# Designing a minibinder for a Natronococcus DUF7344 protein

How can a binder cover a hydrophobic patch when charged side chains of both signs surround it? This was the problem posed by a DUF7344 domain-containing protein from Natronococcus, whose binding site placed leucine, alanine and valine among glutamates and arginines.

Target sequence, possibly one domain of the protein: MSDRRRVALEILAEYTEPFGLDELAVAIANREAELKADGEERPSVEQVAVTLHHAHLPRLADAGVIEYEPESRRIDPGNFSAGSLRRN

Starting minibinder, 75 residues: PLSLKELLDLFDRKFEKFLEEIKGLSKEEMRKKFKDFMEDFINSVNWDDYSEEDQKAIARRIMKRARQFHRIIAQ

Backbone model:
Amino acid sequence: MSDRRRVALEILAEYTEPFGLDELAVAIANREAELKADGEERPSVEQVAVTLHHAHLPRLADAGVIEYEPESRRIDPGNFSAGSLRRN
Amino acid sequence: PLSLKELLDLFDRKFEKFLEEIKGLSKEEMRKKFKDFMEDFINSVNWDDYSEEDQKAIARRIMKRARQFHRIIAQ
Repeated sequence: MSDRRRVALEILAEYTEPFGLDELAVAIANREAELKADGEERPSVEQVAVTLHHAHLPRLADAGVIEYEPESRRIDPGNFSAGSLRRN
Repeated sequence: PLSLKELLDLFDRKFEKFLEEIKGLSKEEMRKKFKDFMEDFINSVNWDDYSEEDQKAIARRIMKRARQFHRIIAQ
């Protein structure tokens, strides 16, 4: 699993309410900036958001890890309320 | 490497011990310790040892226990 997917999972575990793709992308970019750089180029917040939108979040949603609404770009990591994995 | 079942069982046991460790702490301290617990576990896993399907199962269990934690501290 890539560092980005690990960081995404760590951040997703902390959330209890739905939030936006851009918030996750910023959080990942900040966390990746804290990691030691070995001269590697680091992607921008925008590039992180693109990879989340097109690759990571759809795969996580298909796996039942989270809910992701691509049109609104809203992420639901689940919470303690009933029906968090479904719209009821 | 551990089988998927063995890894998930290990995670569950570590999570049960974690829940005992945080008893009596403030919600803020519980959240900080939960963040550390999950970071430590996620980074300890040798993800390349597991298939894509097994990685999905691990992620689902992580989120299941995260939801359980948040339910506990919301009470």

The binder's helix 2 faced target E10, E14 and R31, while its helix 3 crossed target L9, L12, A13 and V65. A script chose the changes, and each design was made from the current lead, initially this starting sequence, and compared with it. No affinity measurements support what follows; structures and outcomes alike were computed.

## 1. H70K/A74M

The predicted effect of H70K/A74M on binding was strongly detrimental. Binder H70, in helix 3, had hydrogen-bonded to the target's A13 backbone and rested against E14 and T16. Lysine kept that bond and added one to the Y15 backbone, but left E14, while the new methionine reached target T16. These contacts did not explain so large a loss, and neither change was tested alone.

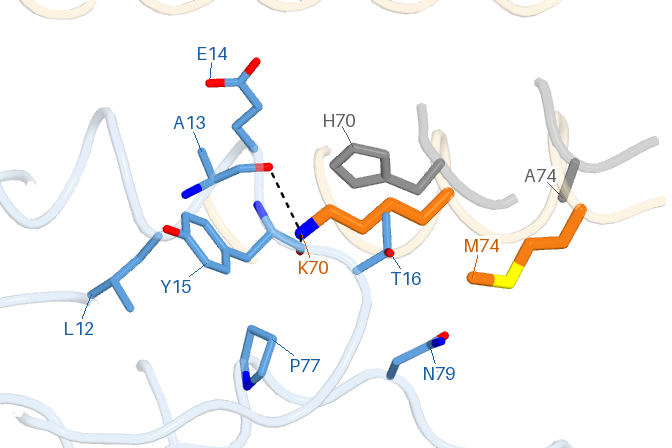
H70K/A74M near target A13, E14, Y15 and T16, with old side chains in gray, new ones in orange and target residues in blue. In every panel, a dashed line is a polar contact in that particular model; only those that persist from model to model count as bonds in the text.

## 2. A59G

Owing to A59G, the complex was predicted to weaken. The methyl group of binder A59, in helix 3, had sat against target L9 and V65, which glycine only grazed. The change probably cost both hydrophobic packing and some helix stability.

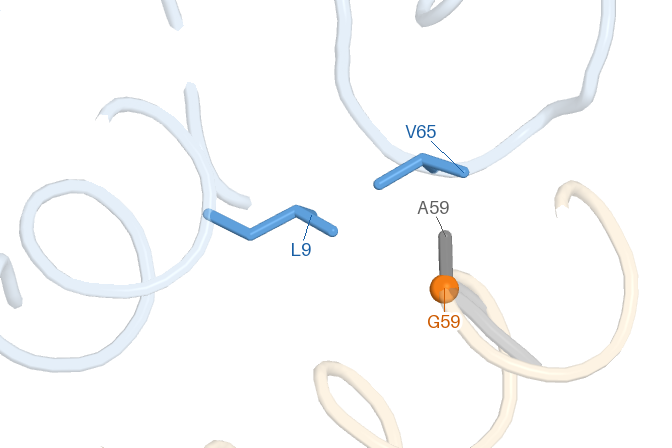
A59G beside target L9 and V65.

## 3. M63L

Computed against the current lead, M63L came out negative for binding. Binder M63, in helix 3, had lain among target L9, L12, A13, V65 and P77. Leucine exchanged P77 for F80, and binder W47 gained contact with target L9. Both side chains are hydrophobic, so shape was the likely difference: unbranched methionine can bend into spaces that leucine fits less well.

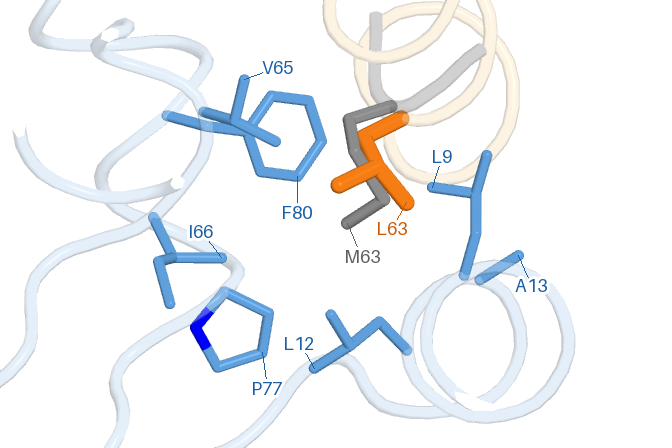
M63L among target L9, L12, A13, V65, P77 and F80.

## 4. M63W

With M63W, the binder was predicted to underperform the current lead by a wide margin. No reliable bound arrangement emerged, so there were no new contacts to interpret. A large, rigid indole presumably could not fit the space that methionine had occupied.

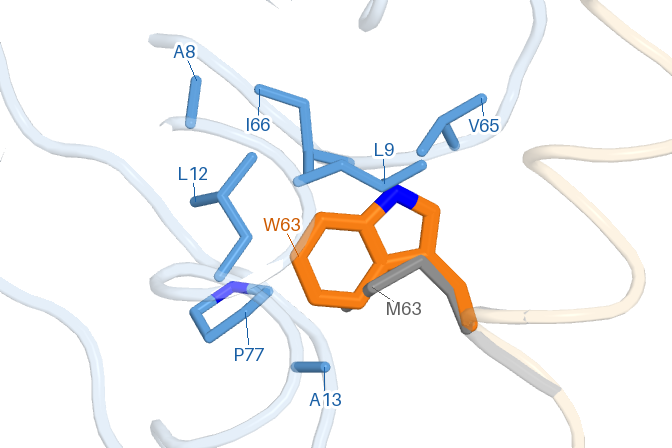
M63W laid onto the earlier design's pose, near target L9, L12, A13, V65 and P77.

## 5. E39H/M63L

For modelled binding, E39H/M63L was detrimental. Binder E39, in helix 2, had formed a salt bridge with target R31 while lying near the negative charges of E10 and E14. Histidine hydrogen-bonded to both E10 and R31. Meanwhile, leucine again missed target P77, and binder A59 lost target V65. Since M63L had already fared worse alone, histidine's own contribution remained unclear.

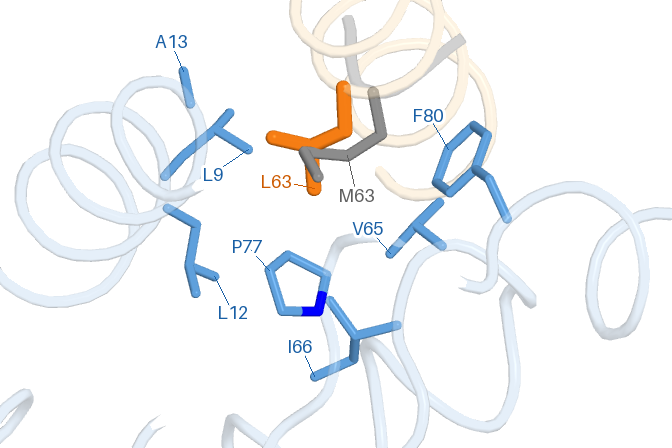
The M63L change of this pair, near target L9, L12, A13, V65 and P77.

## 6. Q55R

The bottom line on Q55R was much poorer predicted binding. Binder Q55, in helix 3, had only brushed target M1, yet arginine left the complex without a dependable pose. Its bulk, or repulsion from target arginines such as R59, may have been responsible.

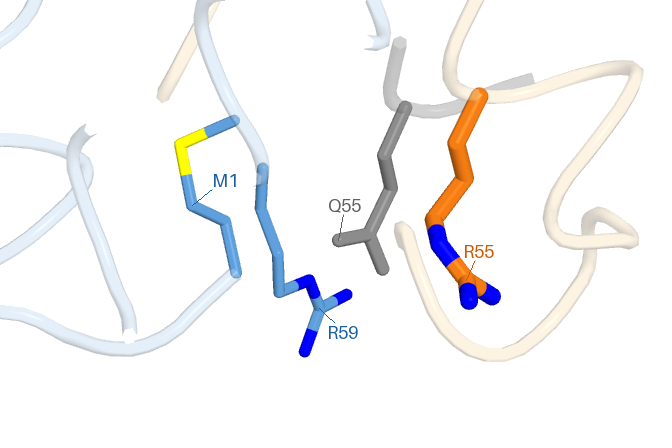
Q55R with target M1 and R59.

## 7. R71K

The computed effect of R71K was neutral. Binder R71, in helix 3, had leaned on target F80, whereas lysine kept the positive charge but made only glancing contact. That ring contact apparently contributed little, and the starting design remained the current lead.

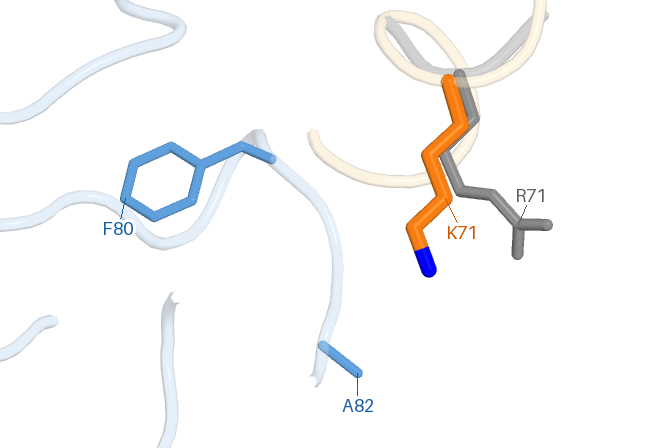
R71K near target F80 and A82.

## 8. E39R

Owing to E39R, the modelled complex strengthened. Reversing the charge on this helix 2 residue replaced its salt bridge to target R31 with one to target E10, and removed an acid from the vicinity of E10 and E14. Arginine also lay against R31, although both are positive. Complementing the target's acids seemed to outweigh that repulsion, and this design became the current lead.

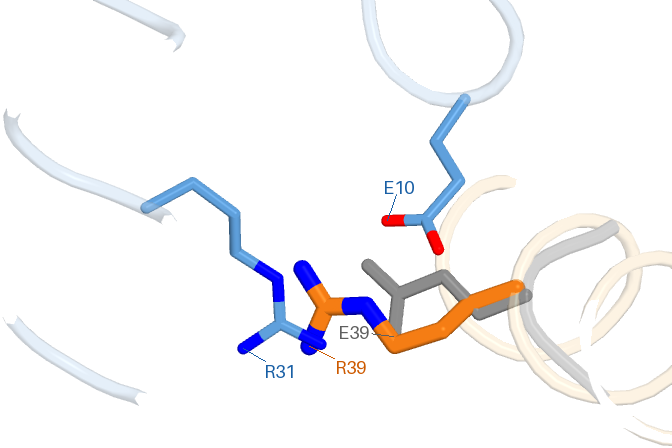
E39R with target E10 and R31.

## 9. M38S/A66L

Computed against the new lead, M38S/A66L was strongly negative for binding. Binder position 38, in helix 2, skimmed target A13 before and after. Position 66, in helix 3, stayed against A13, but binder I62 lost target L9. Leucine may have wedged the surfaces apart, or serine may have weakened the binder's own packing; the pair could not distinguish these possibilities.

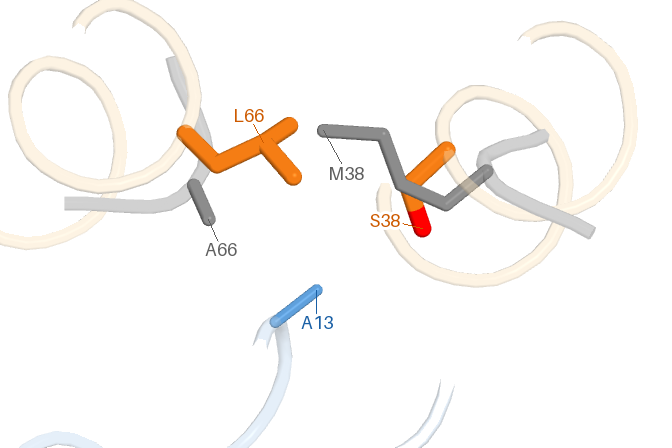
M38S/A66L beside target A13.

## 10. R39E/I42F

Carrying R39E/I42F, the binder fell far short of the current lead in the prediction. Restoring glutamate replaced the salt bridge to target E10 with repulsion. Phenylalanine, also in helix 2, kept isoleucine's contacts with target L9 and E10 but lost R6. Elsewhere, binder N43 and Q55 lost hydrogen bonds that the lead had made to target E10 and M1, respectively. Undoing E39R probably explained part of the decline, and the ring's bulk may have added to it.

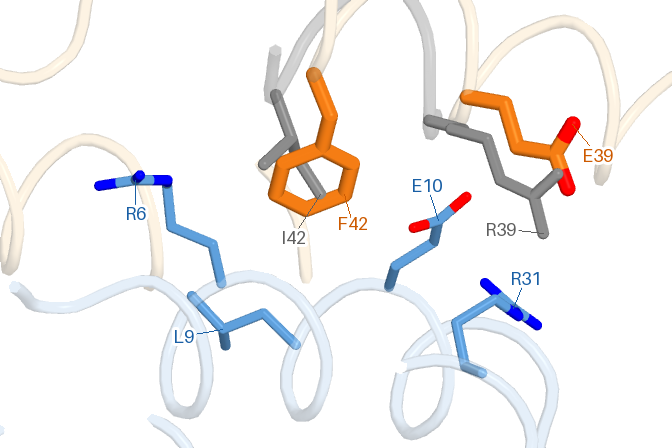
R39E/I42F near target R6, L9, E10 and R31.

## 11. Q55E/K56N

For predicted binding, Q55E/K56N was beneficial. In helix 3, glutamate preserved glutamine's packing and hydrogen bond with the M1 residue of the target, while asparagine, like lysine, touched target A63. Binder N43 lost its bond to target E10, so direct contacts did not account for the gain. Together the changes made this stretch more negative, which plausibly suited the target's nearby arginines. Both joined E39R in the current lead.

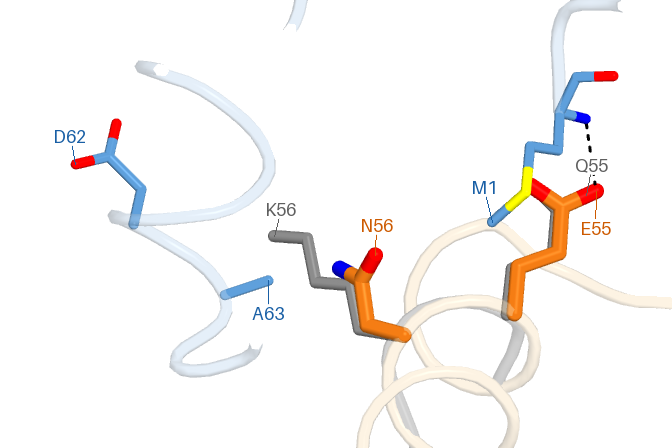
Q55E/K56N near target M1, D62 and A63.

## 12. R39E/I42N

R39E/I42N came down to poorer computed binding. Glutamate recovered the salt bridge to target R31 but again faced E10's negative charge. Asparagine hydrogen-bonded to E10 while giving up isoleucine's hydrophobic contact with target L9. Binder E55 and N56 found polar contacts with target R5, apparently too little to compensate. With the charge reversal present, the cost of I42N alone was unknown.

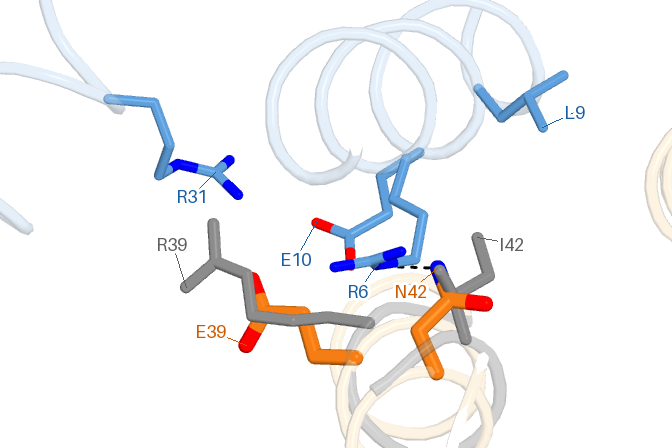
R39E/I42N with target R6, L9, E10 and R31.

## 13. N56F

The effect of N56F on modelled binding was negligible. Asparagine had touched only target A63, whereas phenylalanine also spread over R5, R59 and L60, and binder E52 gained a salt bridge to target R5. Broader contact thus brought no evident advantage, and N56 was retained.

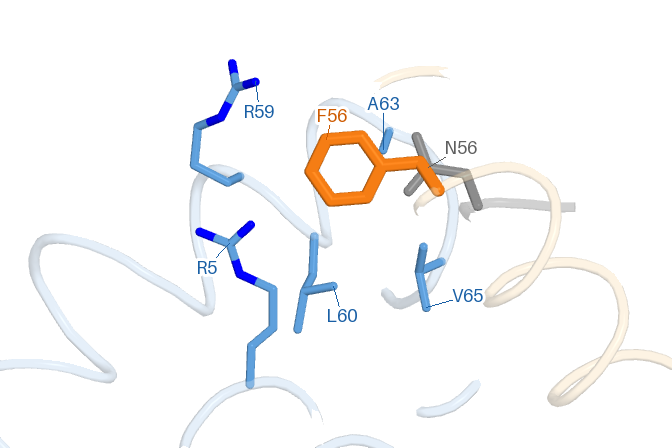
N56F among target R5, R59, L60, A63 and V65.

## 14. F34V/K35D

With F34V/K35D, the complex was expected to weaken. In helix 2, the smaller valine no longer reached target A13 as phenylalanine had. Aspartate stayed against target E14 but placed a negative charge where lysine had offered a positive one, and binder H70 also lost E14. Lost packing, repulsion or both could have been responsible.

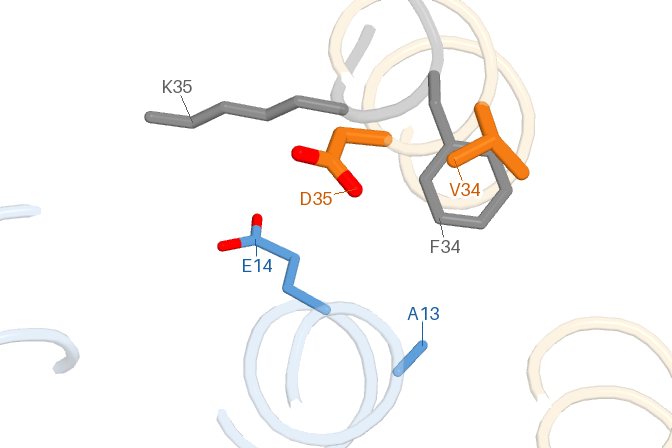
F34V/K35D beside target A13 and E14.

## 15. R39L

Computed against the current lead, R39L was unfavorable for binding. Leucine still touched target E10 but could not form the salt bridge, and it lost contact with R31. Taken with the glutamate comparison, this suggested that arginine did more than remove an acid: its positive charge and reach probably helped directly.

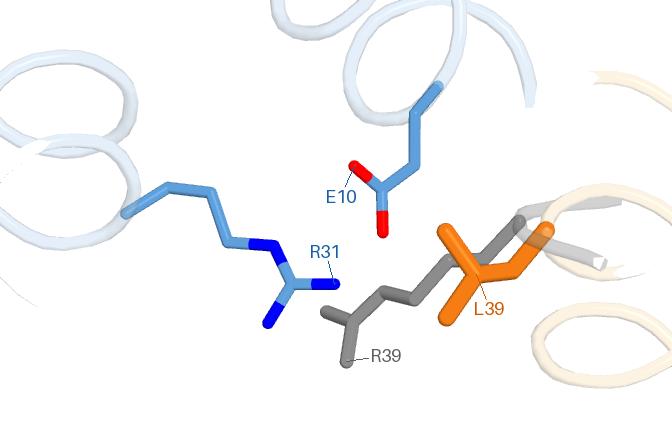
R39L near target E10 and R31.

## 16. N43T

With N43T, the binder was predicted to perform like the current lead. By this stage N43, in helix 2, only brushed target E10 and R31, and threonine made no lasting contact. There was apparently little to lose, and the change was not carried forward.

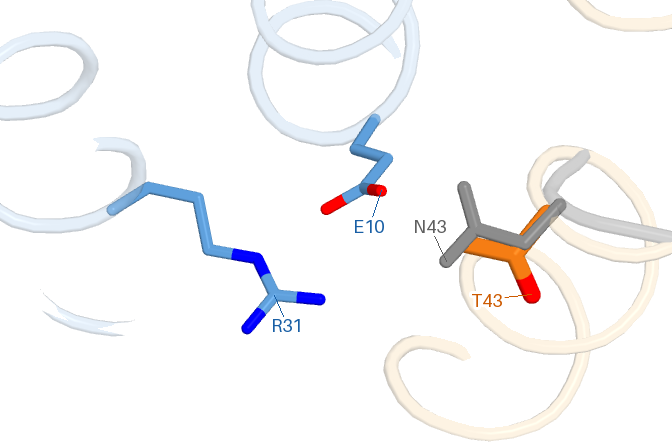
N43T with target E10 and R31.

## 17. W47R/A66G

For computed binding, W47R/A66G was neutral. Binder W47, in a loop, had rested on target M1 and R6; arginine instead formed a salt bridge with D3 while lying near the positive R6. Glycine loosened position 66's contact with target A13. New hydrogen bonds linked the backbone at binder I42 and V45 to target R6, and at E55 to R5, while E55 lost its bond to M1. Gains and losses may have cancelled, and the lead stayed unchanged.

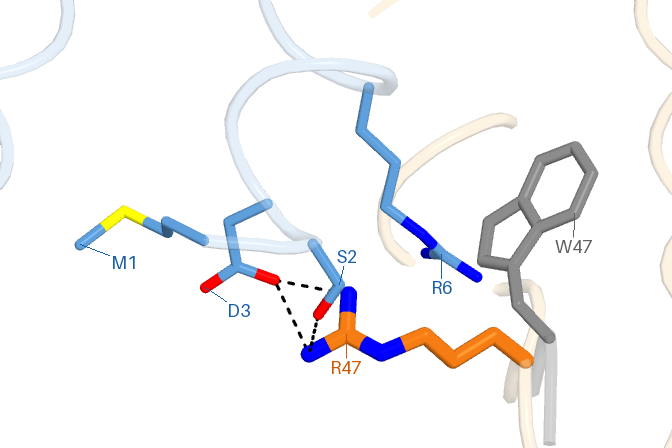
The W47R change of this pair, near target M1, S2, D3 and R6.

## 18. K35Y

The bottom line on K35Y was weaker predicted binding. Tyrosine still lay against target E14, but binder F34 lost target A13 and binder H70 lost E14. The ring may have disturbed these neighbors. As with aspartate, the loss of a positive charge beside E14 was another possible cause.

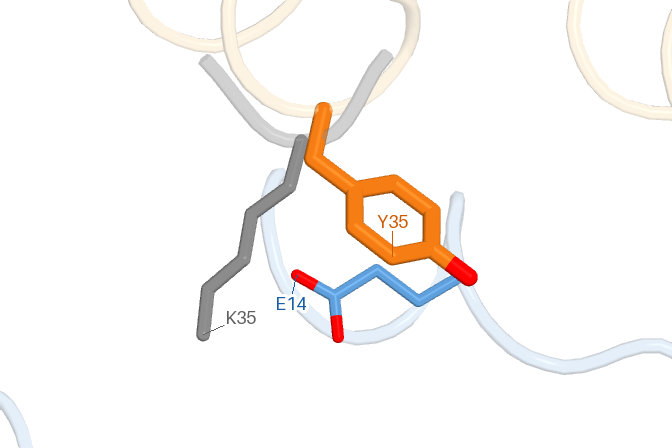
K35Y beside target E14.

## What the predictions favor

The best design overall was design 11, carrying E39R/Q55E/K56N. It was predicted to bind far better than the starting design, with a confidently modelled interface.

Final sequence: PLSLKELLDLFDRKFEKFLEEIKGLSKEEMRKKFKDFMRDFINSVNWDDYSEEDENAIARRIMKRARQFHRIIAQ

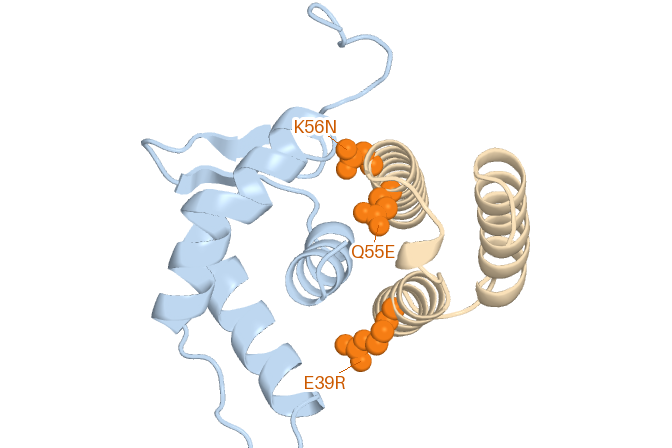
The whole final complex, with the target in pale blue, the binder in pale orange and side chains that differ from the start as orange spheres.

At the hydrophobic center, the predictions favored a close fit: flexible methionine at binder position 63, against target L9, L12, A13 and P77, and alanine at 59, against L9 and V65. Leucine or tryptophan at 63 and glycine at 59 were changes to avoid. Binder F34, I42, A66 and H70 also lined the interface and seemed prudent to keep, although they were changed only in pairs. Binder I62 and R60, which contacted target L9 and the A63 backbone respectively, went untested.

Around that center, the preferred charge depended on location. Facing target E10 and E14, the predictions favored arginine at binder position 39 and lysine at 35 over the acidic or hydrophobic alternatives tried. Near target M1 and R59, they favored the E55/N56 pair and strongly disfavored arginine at 55. Binder positions 43, 56 and 71 each tolerated a single substitution. Overall, the models called for snug central packing bordered by complementary charge, and additional contacts alone did not ensure better predicted binding.